# An antibody Fv against a bacterial DUF5615 domain-containing protein

Target sequence: MKPRFLLDENVSLNVQTQLKRLGNEIVVLAVGDPDAPSKGTQDPEILLWLEANDFILVTENRRTMPDHLTRHYEEGHFVPGILWIRPRTSLGRIVETLFQLWLSSEHEQFLHRNEFIP

Starting Fv: VH: EVQLVQSGAEVKKPGASVKVSCKASGYNLNLFSKHWVRQAPGQGLEWIGGIIPFFGNTYYRRKFQGRVTMTADTSTSTVYMELSSLRSEDTAVYYCARVKRGSGRRKDNGDYWGQGTLVTVSS VL: DVQVTQSPSSLSASVGDRVTITCRSSQSHKSDYGKDAFSWYLHKPGKAPQLLIYDASTRESGVPDRFSGSGSGTDFTLTISSLQPEDFATYYCLQHEGNPLTFGQGTKVEIK

Here is the predicted structure of the unmutated complex.
């Protein structure tokens, strides 16, 4: 199965738009989309949604998400994977990196993994 | 199966420091907090602090703030606790632990404790 | 700071007795997952602490069914329905909402 991405609330929606232009079959949602968590959804609820819906999170939130992710796992939950955007990464590099990961990887390869991108 | 293996016993003089290691084997997720808990002779269990190895976040009980430093080496799956300005009251068995907080379906979702490290502070 | 008060500090009992140990937390603590963040441990000299009960009432795998946990909010109880010789140990409750872990003072169970 190819990777399925959820973009966290603070990730530019242009990432979503440009990924879809590169491959219209790419499954990429953003927080706030009709089939995704609403804007303002708290970190624990985001993590439960990822687990239930089988999505890899793409996020810049290194302030609060780390503690919530750890607690999520310690409560016996998991996530399909998390991609952590490094500070000052350009939109174009985010898009390129996600597209190359989508091309070269299967969704299941991200299970329990935390990777900094680019 | 996860195992936590701690470094060996230490004998220290008052005023010295001690650094205890805790190496995880088996399926090790650096996301799980590692906690340090001690038991002095005739006393109960006392939490010292914890660390999230992947992120490096640390949390210390106020009593130990300024004397304790916790670090992690994720490449070796090892966490460390260093306690400085040792006193005789710091004589204890020191445990590292990964504490289960809830139910889950992962095979590595359990409660794991190291074997303990005796630290003796004698004048 | 959360305070956890455990009672009694010690007790003596015979094999087959029902034993009850209580803990009170200064604050009610539910996890973000709707569970009481409260556990019970057994500790014997020379061994690491052993988890008995988590989520206030859920028995850990491999723990005999004579051990049961109950309570919610601020008041929690461990019950051993029929004390066995191997149950001679010190018991601790643990409140673990957040990263400060707070143990009760312990209850030493001695077999008469």
């Amino acid at each position: 199965m190819k990777p399925r991405f959820l973009l966290d609330e603070n990730v530019s929606l242009n990432v979503q738009t440009q990924l879809k232009r590169l491959g219209n079959e790419i499954v990429v949602l953003a927080v706030g989309d009709p089939d995704a968590p609403s804007k303002g959804t708290q970190d624990p609820e985001i993590l439960l949604w990822l687990e239930a819906n089988d999505f890899i999170l793409v996020t810049e939130n290194r302030r609060t998400m780390p503690d919530h992710l750890t607690r999520h796992y310690e409560e016996g939950h998991f996530v399909p994977g998390i991609l952590w955007i490094r500070p000052r990464t350009s939109l174009g590099r985010i898009v390129e990196t996600l597209f190359q990961l989508w091309l070269s990887s299967e969704h299941e390869q991200f299970l329990h993994r935390n990777e900094f991108i680019p | 199966e996860v195992q936590l293996v701690q470094s060996g016993a230490e004998v220290k003089k008052p005023g010295a420091s001690v650094k205890v290691s805790c190496k995880a084997s088996g399926y090790n997720l650096n996301l799980f907090s590692k906690h340090w808990v001690r038991q002095a002779p005739g006393q109960g269990l006392e939490w010292i602090g914890g660390i999230i190895p992947f992120f490096g976040n640390t949390y210390y009980r106020r009593k130990f703030q300024g004397r304790v430093t916790m670090t992690a080496d994720t490449s070796t799956s090892t966490v460390y606790m260093e306690l400085s300005s040792l006193r005789s009251e710091d004589t204890a068995v020191y445990y590292c632990a990964r504490v289960k907080r809830g139910s889950g379906r992962r095979k590595d979702n359990g409660d794991y404790w190291g074997q303990g490290t005796l630290v003796t502070v004698s004048s | 700071d959360v305070q956890v008060t455990q009672s009694p500090s010690s007790l003596s009992a015979s094999v087959g007795d029902r034993v009850t140990i209580t803990c009170r937390s200064s604050q009610s603590h539910k996890s973000d997952y709707g569970k009481d963040a409260f556990s019970w441990y057994l500790h014997k000299p020379g061994k690491a602490p052993q988890l008995l009960i988590y989520d206030a009432s859920t028995r850990e795998s491999g723990v005999p069914d004579r051990f049961s946990g109950s309570g919610s909010g601020t008041d929690f109880t461990l019950t051993i329905s029929s004390l066995q010789p191997e149950d001679f140990a010190t018991y601790y409750c643990l409140q673990h909402e957040g990263n400060p872990l707070t143990f009760g003072q312990g209850t030493k169970v001695e077999i008469k």

The site on this DUF5615 protein centred on a helix running from Pro66 to Glu75 and the following loop, Gly76 to Phe78. Strand residues Trp84, Asn114 and Phe116 formed one flank, and helical Pro44 and Leu48 another.

Binder residues carry H: or L: for the heavy or light chain and are numbered sequentially along each; target residues have no prefix. All structures and outcomes were computed, with nothing measured in a laboratory. Each variant was made from, and compared with, the best design so far, called the incumbent.

## The heavy-chain loops around Glu74

H:p.Ser33Ile replaced a serine hydrogen-bonded to Glu74, and L:p.Asn99Ser an asparagine without lasting target contact. With both installed, the Fv was predicted to be an inferior binder. The isoleucine only grazed Thr70 and Glu74, and H:Asn57 lost its hydrogen bond to Asp67. A branched hydrocarbon probably suited this polar spot poorly, although neither replacement was tested alone.

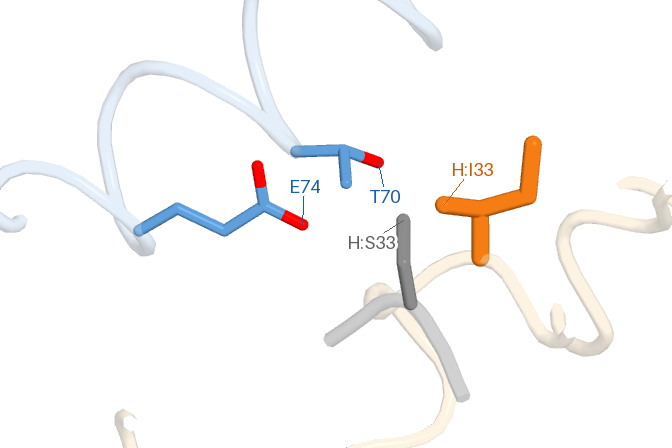
H:p.Ser33Ile beside Thr70 and Glu74, with the old side chain gray, the new one orange and target residues blue. Only one of the repeated predictions is pictured each time, with dashes for its possible hydrogen bonds; the discussion ignores those that don't recur across predictions.

H:p.Arg101Tyr removed an arginine that lay against Arg71 and held Glu74 by a salt bridge and a backbone hydrogen bond; H:p.Gly104Ile replaced a glycine brushing Glu75 and Gly76. What the pair did to predicted binding was essentially nothing. The tyrosine rested on Arg71, Glu74 and Glu75, while the isoleucine found no partner. Relief from repulsion with Arg71 may have offset the lost bonds.

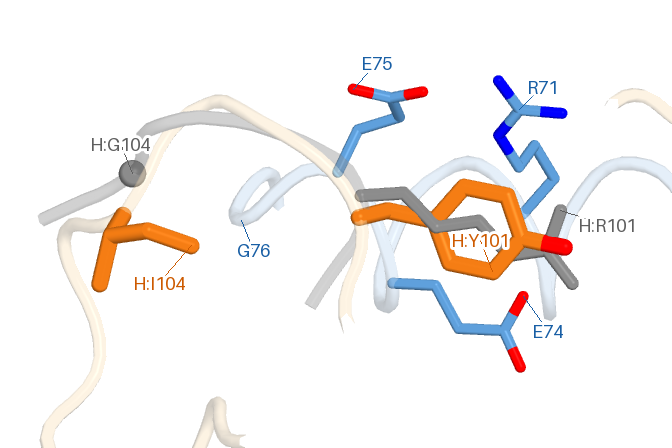
H:p.Arg101Tyr and H:p.Gly104Ile with Arg71, Glu74, Glu75 and Gly76.

H:p.Ser33Arg replaced the serine bonded to Glu74, while H:p.Arg106Asn removed an arginine that covered Tyr73, Gly76 and Phe78 and bonded to the backbone of Tyr73 and His77. This variant was expected to keep roughly the incumbent's affinity. H:Arg33 formed a salt bridge with Asp67 but approached the like-charged Arg71, and H:Asn57 and H:Tyr59 lost their bonds to Asp67. H:Asn106 bonded to the backbone of Gly76 and His77. Gains and losses plausibly cancelled.

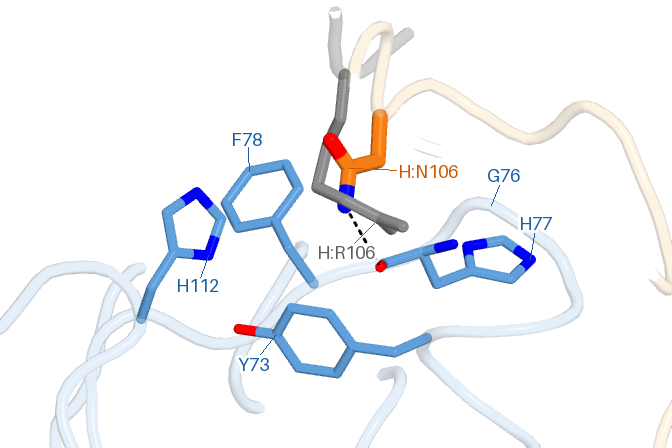
H:p.Arg106Asn with Tyr73, Gly76, His77 and Phe78.

H:p.Phe32Asn and H:p.Phe54Met removed two rings, the first lying on Tyr73 and Glu74, the second on Asn114 and Phe116. Once these replacements were made, the modelled Fv bound worse. The asparagine scarcely reached the helix, and the methionine kept only Asn114. Lost nonpolar packing at either position could have been responsible.

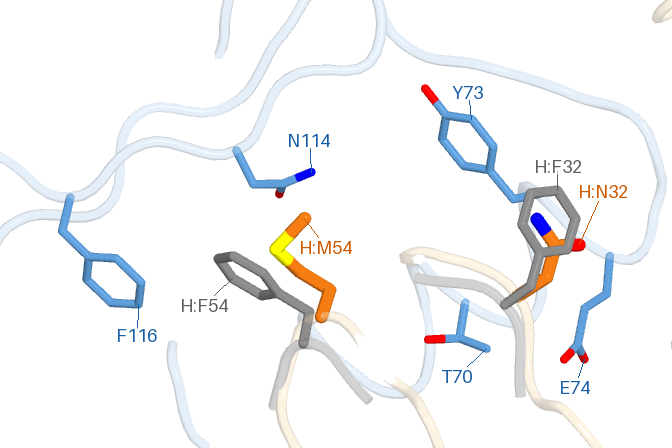
H:p.Phe32Asn and H:p.Phe54Met with Tyr73, Glu74, Asn114 and Phe116.

H:p.Ser103Glu added charge where a serine skimmed Glu75 and Gly76. Under this replacement, computed binding was practically unaffected. The glutamate stayed equally peripheral, presumably too loosely engaged for repulsion from Glu75 to matter.

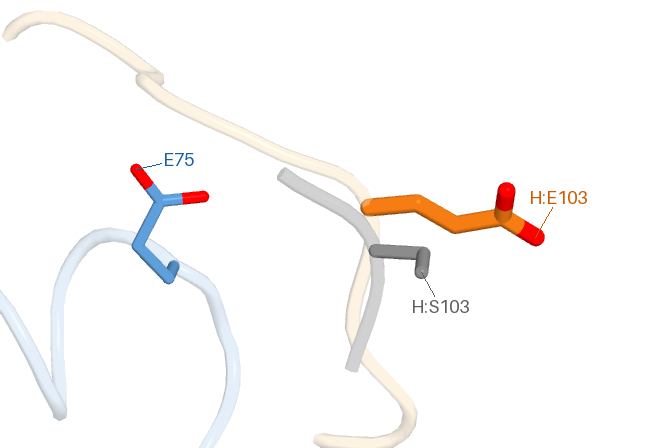
H:p.Ser103Glu beside Glu75.

H:p.Asn109Met replaced an asparagine resting on Gly76. With it installed, the Fv was predicted to be a far inferior binder. No reliable bound arrangement emerged, so contacts could not explain the loss. The short amide may have supported a CDR-H3 shape that the longer, nonpolar methionine could not.

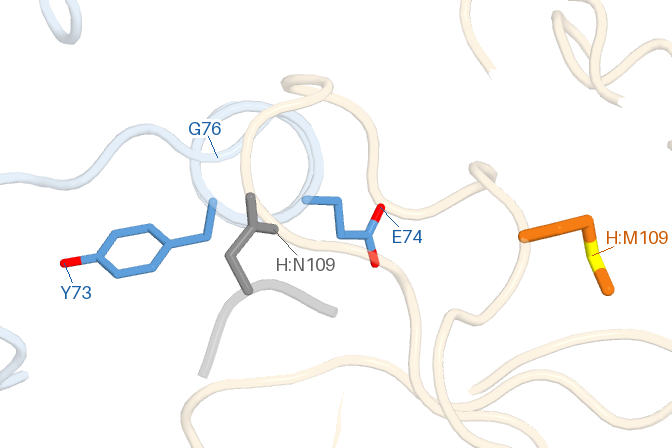
H:p.Asn109Met laid onto the earlier design's pose, with Tyr73, Glu74 and Gly76.

## CDR-H2 and the light-chain loops

H:p.Phe55Ile took a ring away from Pro66 and Trp84, while L:p.Asn99Gln lengthened a side chain with no stable target partner. Their effect was to reduce predicted binding. The isoleucine met Arg62, Pro66 and Phe116, H:Phe54 shifted from Phe116 toward Trp84, and the glutamine remained unengaged. This reshuffling suggested that the adjacent phenylalanines fitted best as a pair, though the light-chain replacement may have contributed.

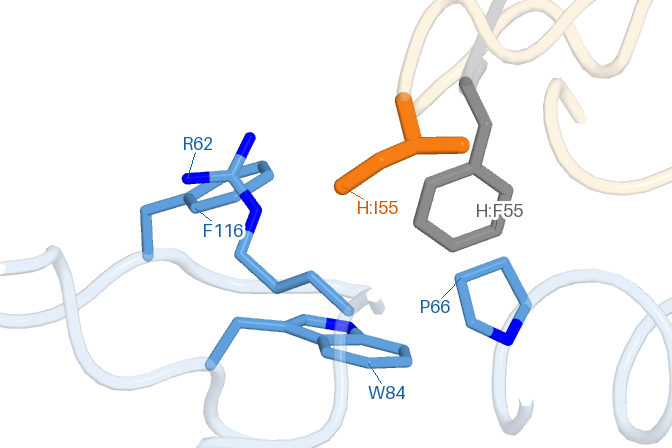
H:p.Phe55Ile with Arg62, Pro66, Trp84 and Phe116.

H:p.Arg106Lys replaced the arginine spanning Tyr73 to Phe78, and L:p.Tyr33Asn a tyrosine that hydrogen-bonded to His72 and also touched Leu48, Glu75 and His77. The variant was expected to retain about the same affinity. The lysine made only glancing contact and the asparagine held just Glu75, but L:Asp32 gained a hydrogen bond to His68 and a salt bridge with Arg71, which perhaps compensated.

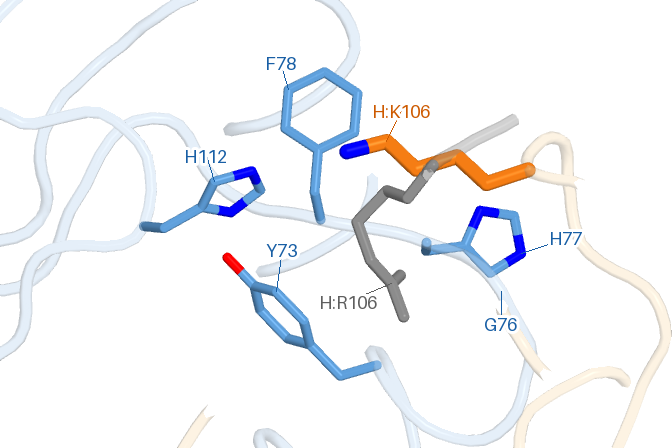
H:p.Arg106Lys with Tyr73, Gly76, Phe78 and His112.

L:p.Tyr33Asn, removing the same ring from His72, was then paired with L:p.Ser31Tyr, at a serine that hardly reached Glu75. When both were made, the Fv was predicted to bind far worse. It could not be placed on the target with confidence. Since L:Asn33 had been tolerated before, suspicion fell on the bulk of L:Tyr31, or on the combination.

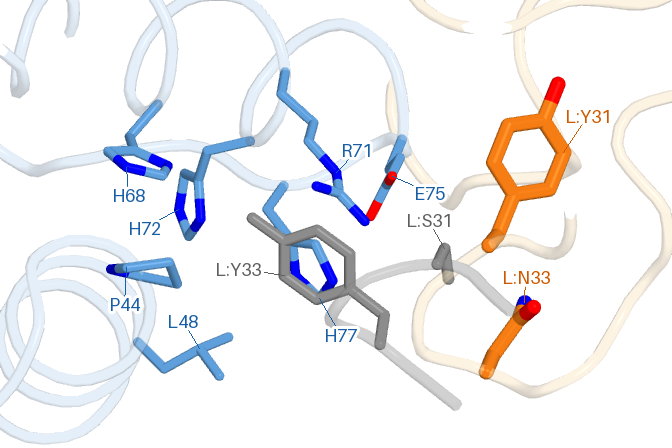
L:p.Tyr33Asn and L:p.Ser31Tyr with Pro44, Leu48, His72, Glu75 and His77.

L:p.Gly98Ala added a methyl group to a glycine at the fringe of Arg71. Under it, modelled binding was about the same. The alanine made no lasting contact; L:Glu97 gained a backbone hydrogen bond to Arg71 while CDR-H3 lost bonds to Glu74 and His77, apparently an even exchange. The starting design remained the incumbent.

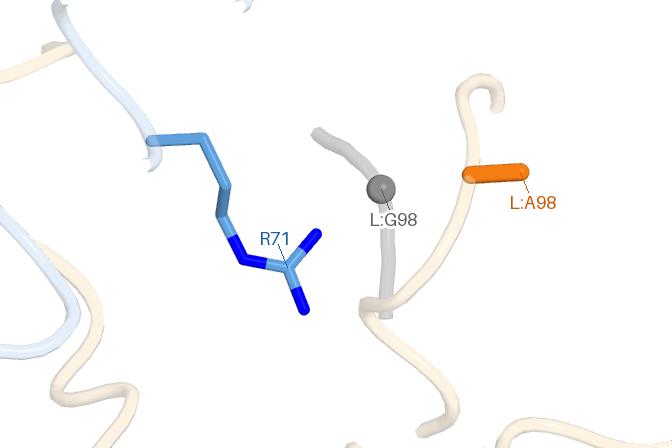
L:p.Gly98Ala beside Arg71.

## The Gly76 loop and CDR-L3

H:p.Leu31Ile altered a leucine that touched Leu69 and Tyr73 and made a backbone hydrogen bond to Thr70; H:p.Arg106Asn again removed the arginine over Tyr73, Gly76 and Phe78. With both installed, the Fv was predicted to be a superior binder, and it became the incumbent. The isoleucine kept Thr70 and Tyr73. The asparagine lay along Gly76 to Phe78, bonding to the backbone of Gly76 and His77, while H:Ser103 and H:Gly104 gained main-chain bonds to Glu75 and Gly76, respectively. Closer backbone pairing was a likely cause, but neither replacement could be credited alone.

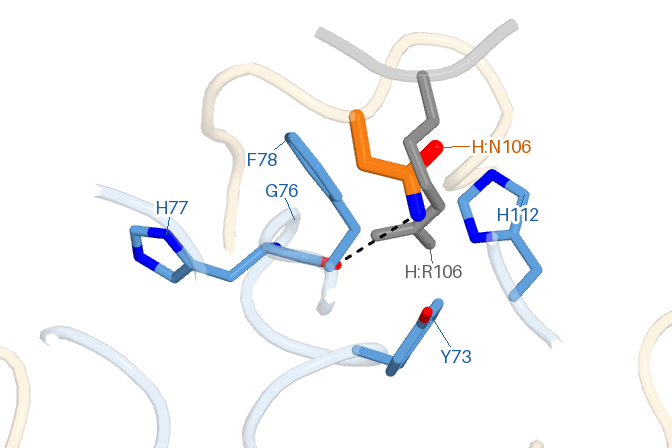
H:p.Arg106Asn with Tyr73, Gly76, His77, Phe78 and His112.

L:p.Pro100Phe replaced a proline that had no persistent target contact. What it did to computed binding was improve it, and it was carried forward. The phenylalanine did not engage the target either, so direct contacts offered no explanation. Elsewhere, L:Asp32 took over the Arg71 salt bridge from L:Glu97, L:Tyr33 reached Pro44, and H:Arg105 lost a salt bridge with Glu51. The ring may have adjusted CDR-L3 or the packing between the chains.

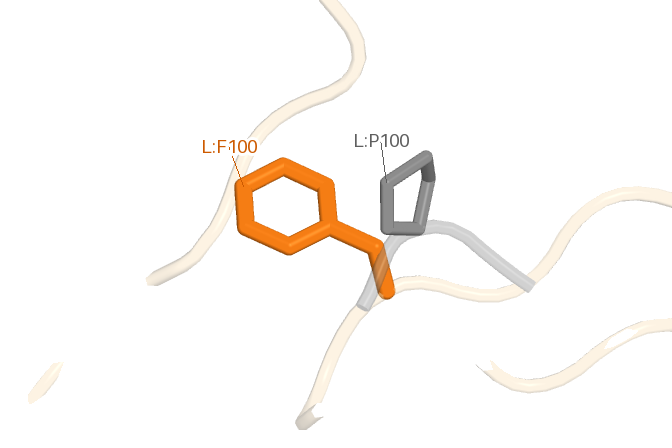
L:p.Pro100Phe, with no target residue near enough to draw.

H:p.Arg101Tyr removed the arginine paired with Glu74, and H:p.Asn106Tyr the asparagine bonded to Gly76 and His77. This variant was predicted to lose a great deal of affinity. H:Tyr101 lay on Glu74 and Glu75, H:Tyr106 left the Gly76 loop for His112, and H:Ser103 lost its bond to Glu75. Because H:Tyr101 had been tolerated in the starting background, loss of the asparagine seemed the likelier cause.

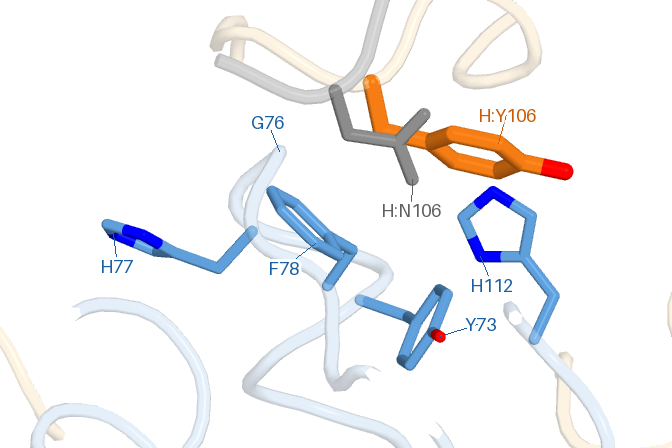
H:p.Asn106Tyr with Gly76, His77, Phe78 and His112.

L:p.Phe38Leu changed a residue without stable target contact, and L:p.Asn99Met an asparagine that by now hydrogen-bonded to Asp67 and Arg71. Once both were made, the modelled Fv bound better, and both passed into the incumbent. The methionine lay across Asp67, Thr70 and Arg71, while the leucine stayed off the target. A flexible nonpolar chain may have suited the aliphatic parts of these polar residues, although an indirect contribution from the leucine remained possible.

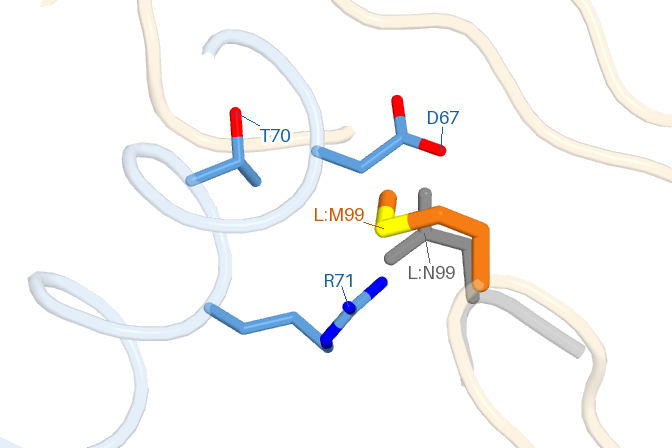
L:p.Asn99Met with Asp67, Thr70 and Arg71.

## CDR-H3 at the end of the helix

H:p.Phe32Ile replaced the ring on Tyr73 and Glu74, while H:p.Arg101Gly deleted a side chain touching Arg71, Glu74 and Glu75. Under this pair, predicted binding was little changed, and the incumbent stood. The isoleucine kept Tyr73 and the glycine its main-chain bond to Glu74. The salt bridge vanished, and H:Ser33 exchanged its bonds to Glu74 for one to Thr70. New packing of H:Ile31 against Leu69 and Asn114 may have made up the difference.

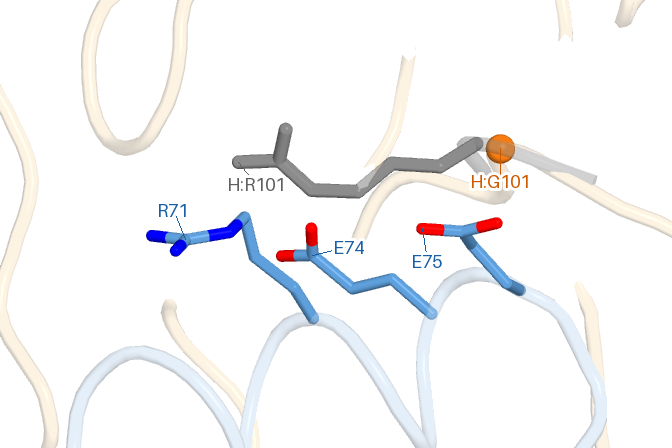
H:p.Arg101Gly with Arg71, Glu74 and Glu75.

H:p.Arg101Gly, again at the arginine bridging to Glu74, was combined with H:p.Asn106Ser, at the asparagine lying along Gly76 to Phe78. With these installed, the Fv was predicted to be a much poorer binder. Both positions kept their main-chain bonds, but the serine lost His77 and Phe78, H:Arg105 left Phe78, and H:Ser103 lost its bond to Glu75. As the glycine had been tolerated with another partner, serine was probably too short to secure the loop, though the replacements may have acted together.

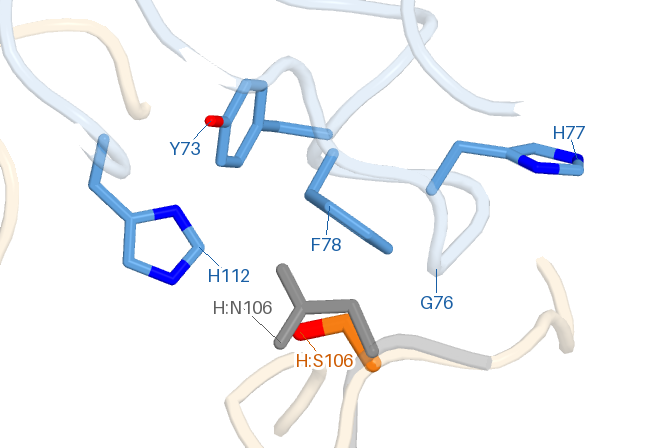
H:p.Asn106Ser with Tyr73, Gly76, His77 and Phe78.

## The whole interface

The best design carried H:p.Leu31Ile, H:p.Arg106Asn, L:p.Phe38Leu, L:p.Asn99Met and L:p.Pro100Phe. It had a confidently modelled interface and was predicted to bind far better than the start.

Its sequence: VH: EVQLVQSGAEVKKPGASVKVSCKASGYNLNIFSKHWVRQAPGQGLEWIGGIIPFFGNTYYRRKFQGRVTMTADTSTSTVYMELSSLRSEDTAVYYCARVKRGSGRNKDNGDYWGQGTLVTVSS VL: DVQVTQSPSSLSASVGDRVTITCRSSQSHKSDYGKDALSWYLHKPGKAPQLLIYDASTRESGVPDRFSGSGSGTDFTLTISSLQPEDFATYYCLQHEGMFLTFGQGTKVEIK

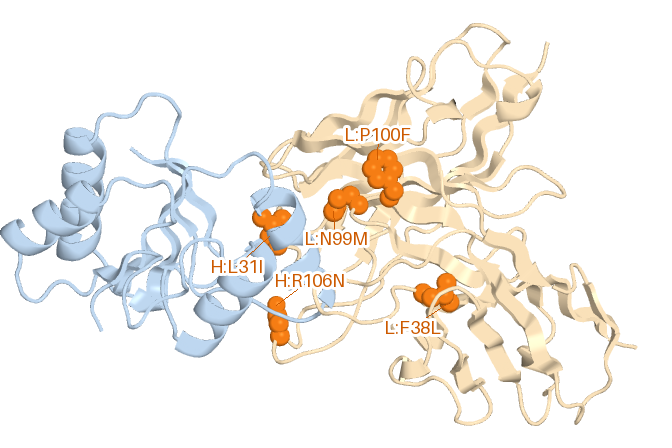
The final complex, with the target pale blue, the binder pale orange and side chains that differ from the start as orange spheres.

The predictions favored a CDR-H3 that hydrogen-bonded to the target backbone from Glu74 to His77, with short amides at H:Asn106 and H:Asn109. Along the helix they favored nonpolar side chains, H:Ile31 and H:Phe32 on Tyr73 and L:Met99 across Asp67, Thr70 and Arg71, alongside the small, polar H:Ser33. The aromatic pair H:Phe54 and H:Phe55 covered the strand flank, and L:Phe100 appeared to help indirectly. The salt bridge from H:Arg101 was dispensable in some settings.

The changes to avoid were methionine in place of H:Asn109 and, on the less certain evidence of paired replacements, tyrosine or serine for H:Asn106, tyrosine for L:Ser31, isoleucine for H:Ser33, asparagine for H:Phe32, and loss of either CDR-H2 phenylalanine.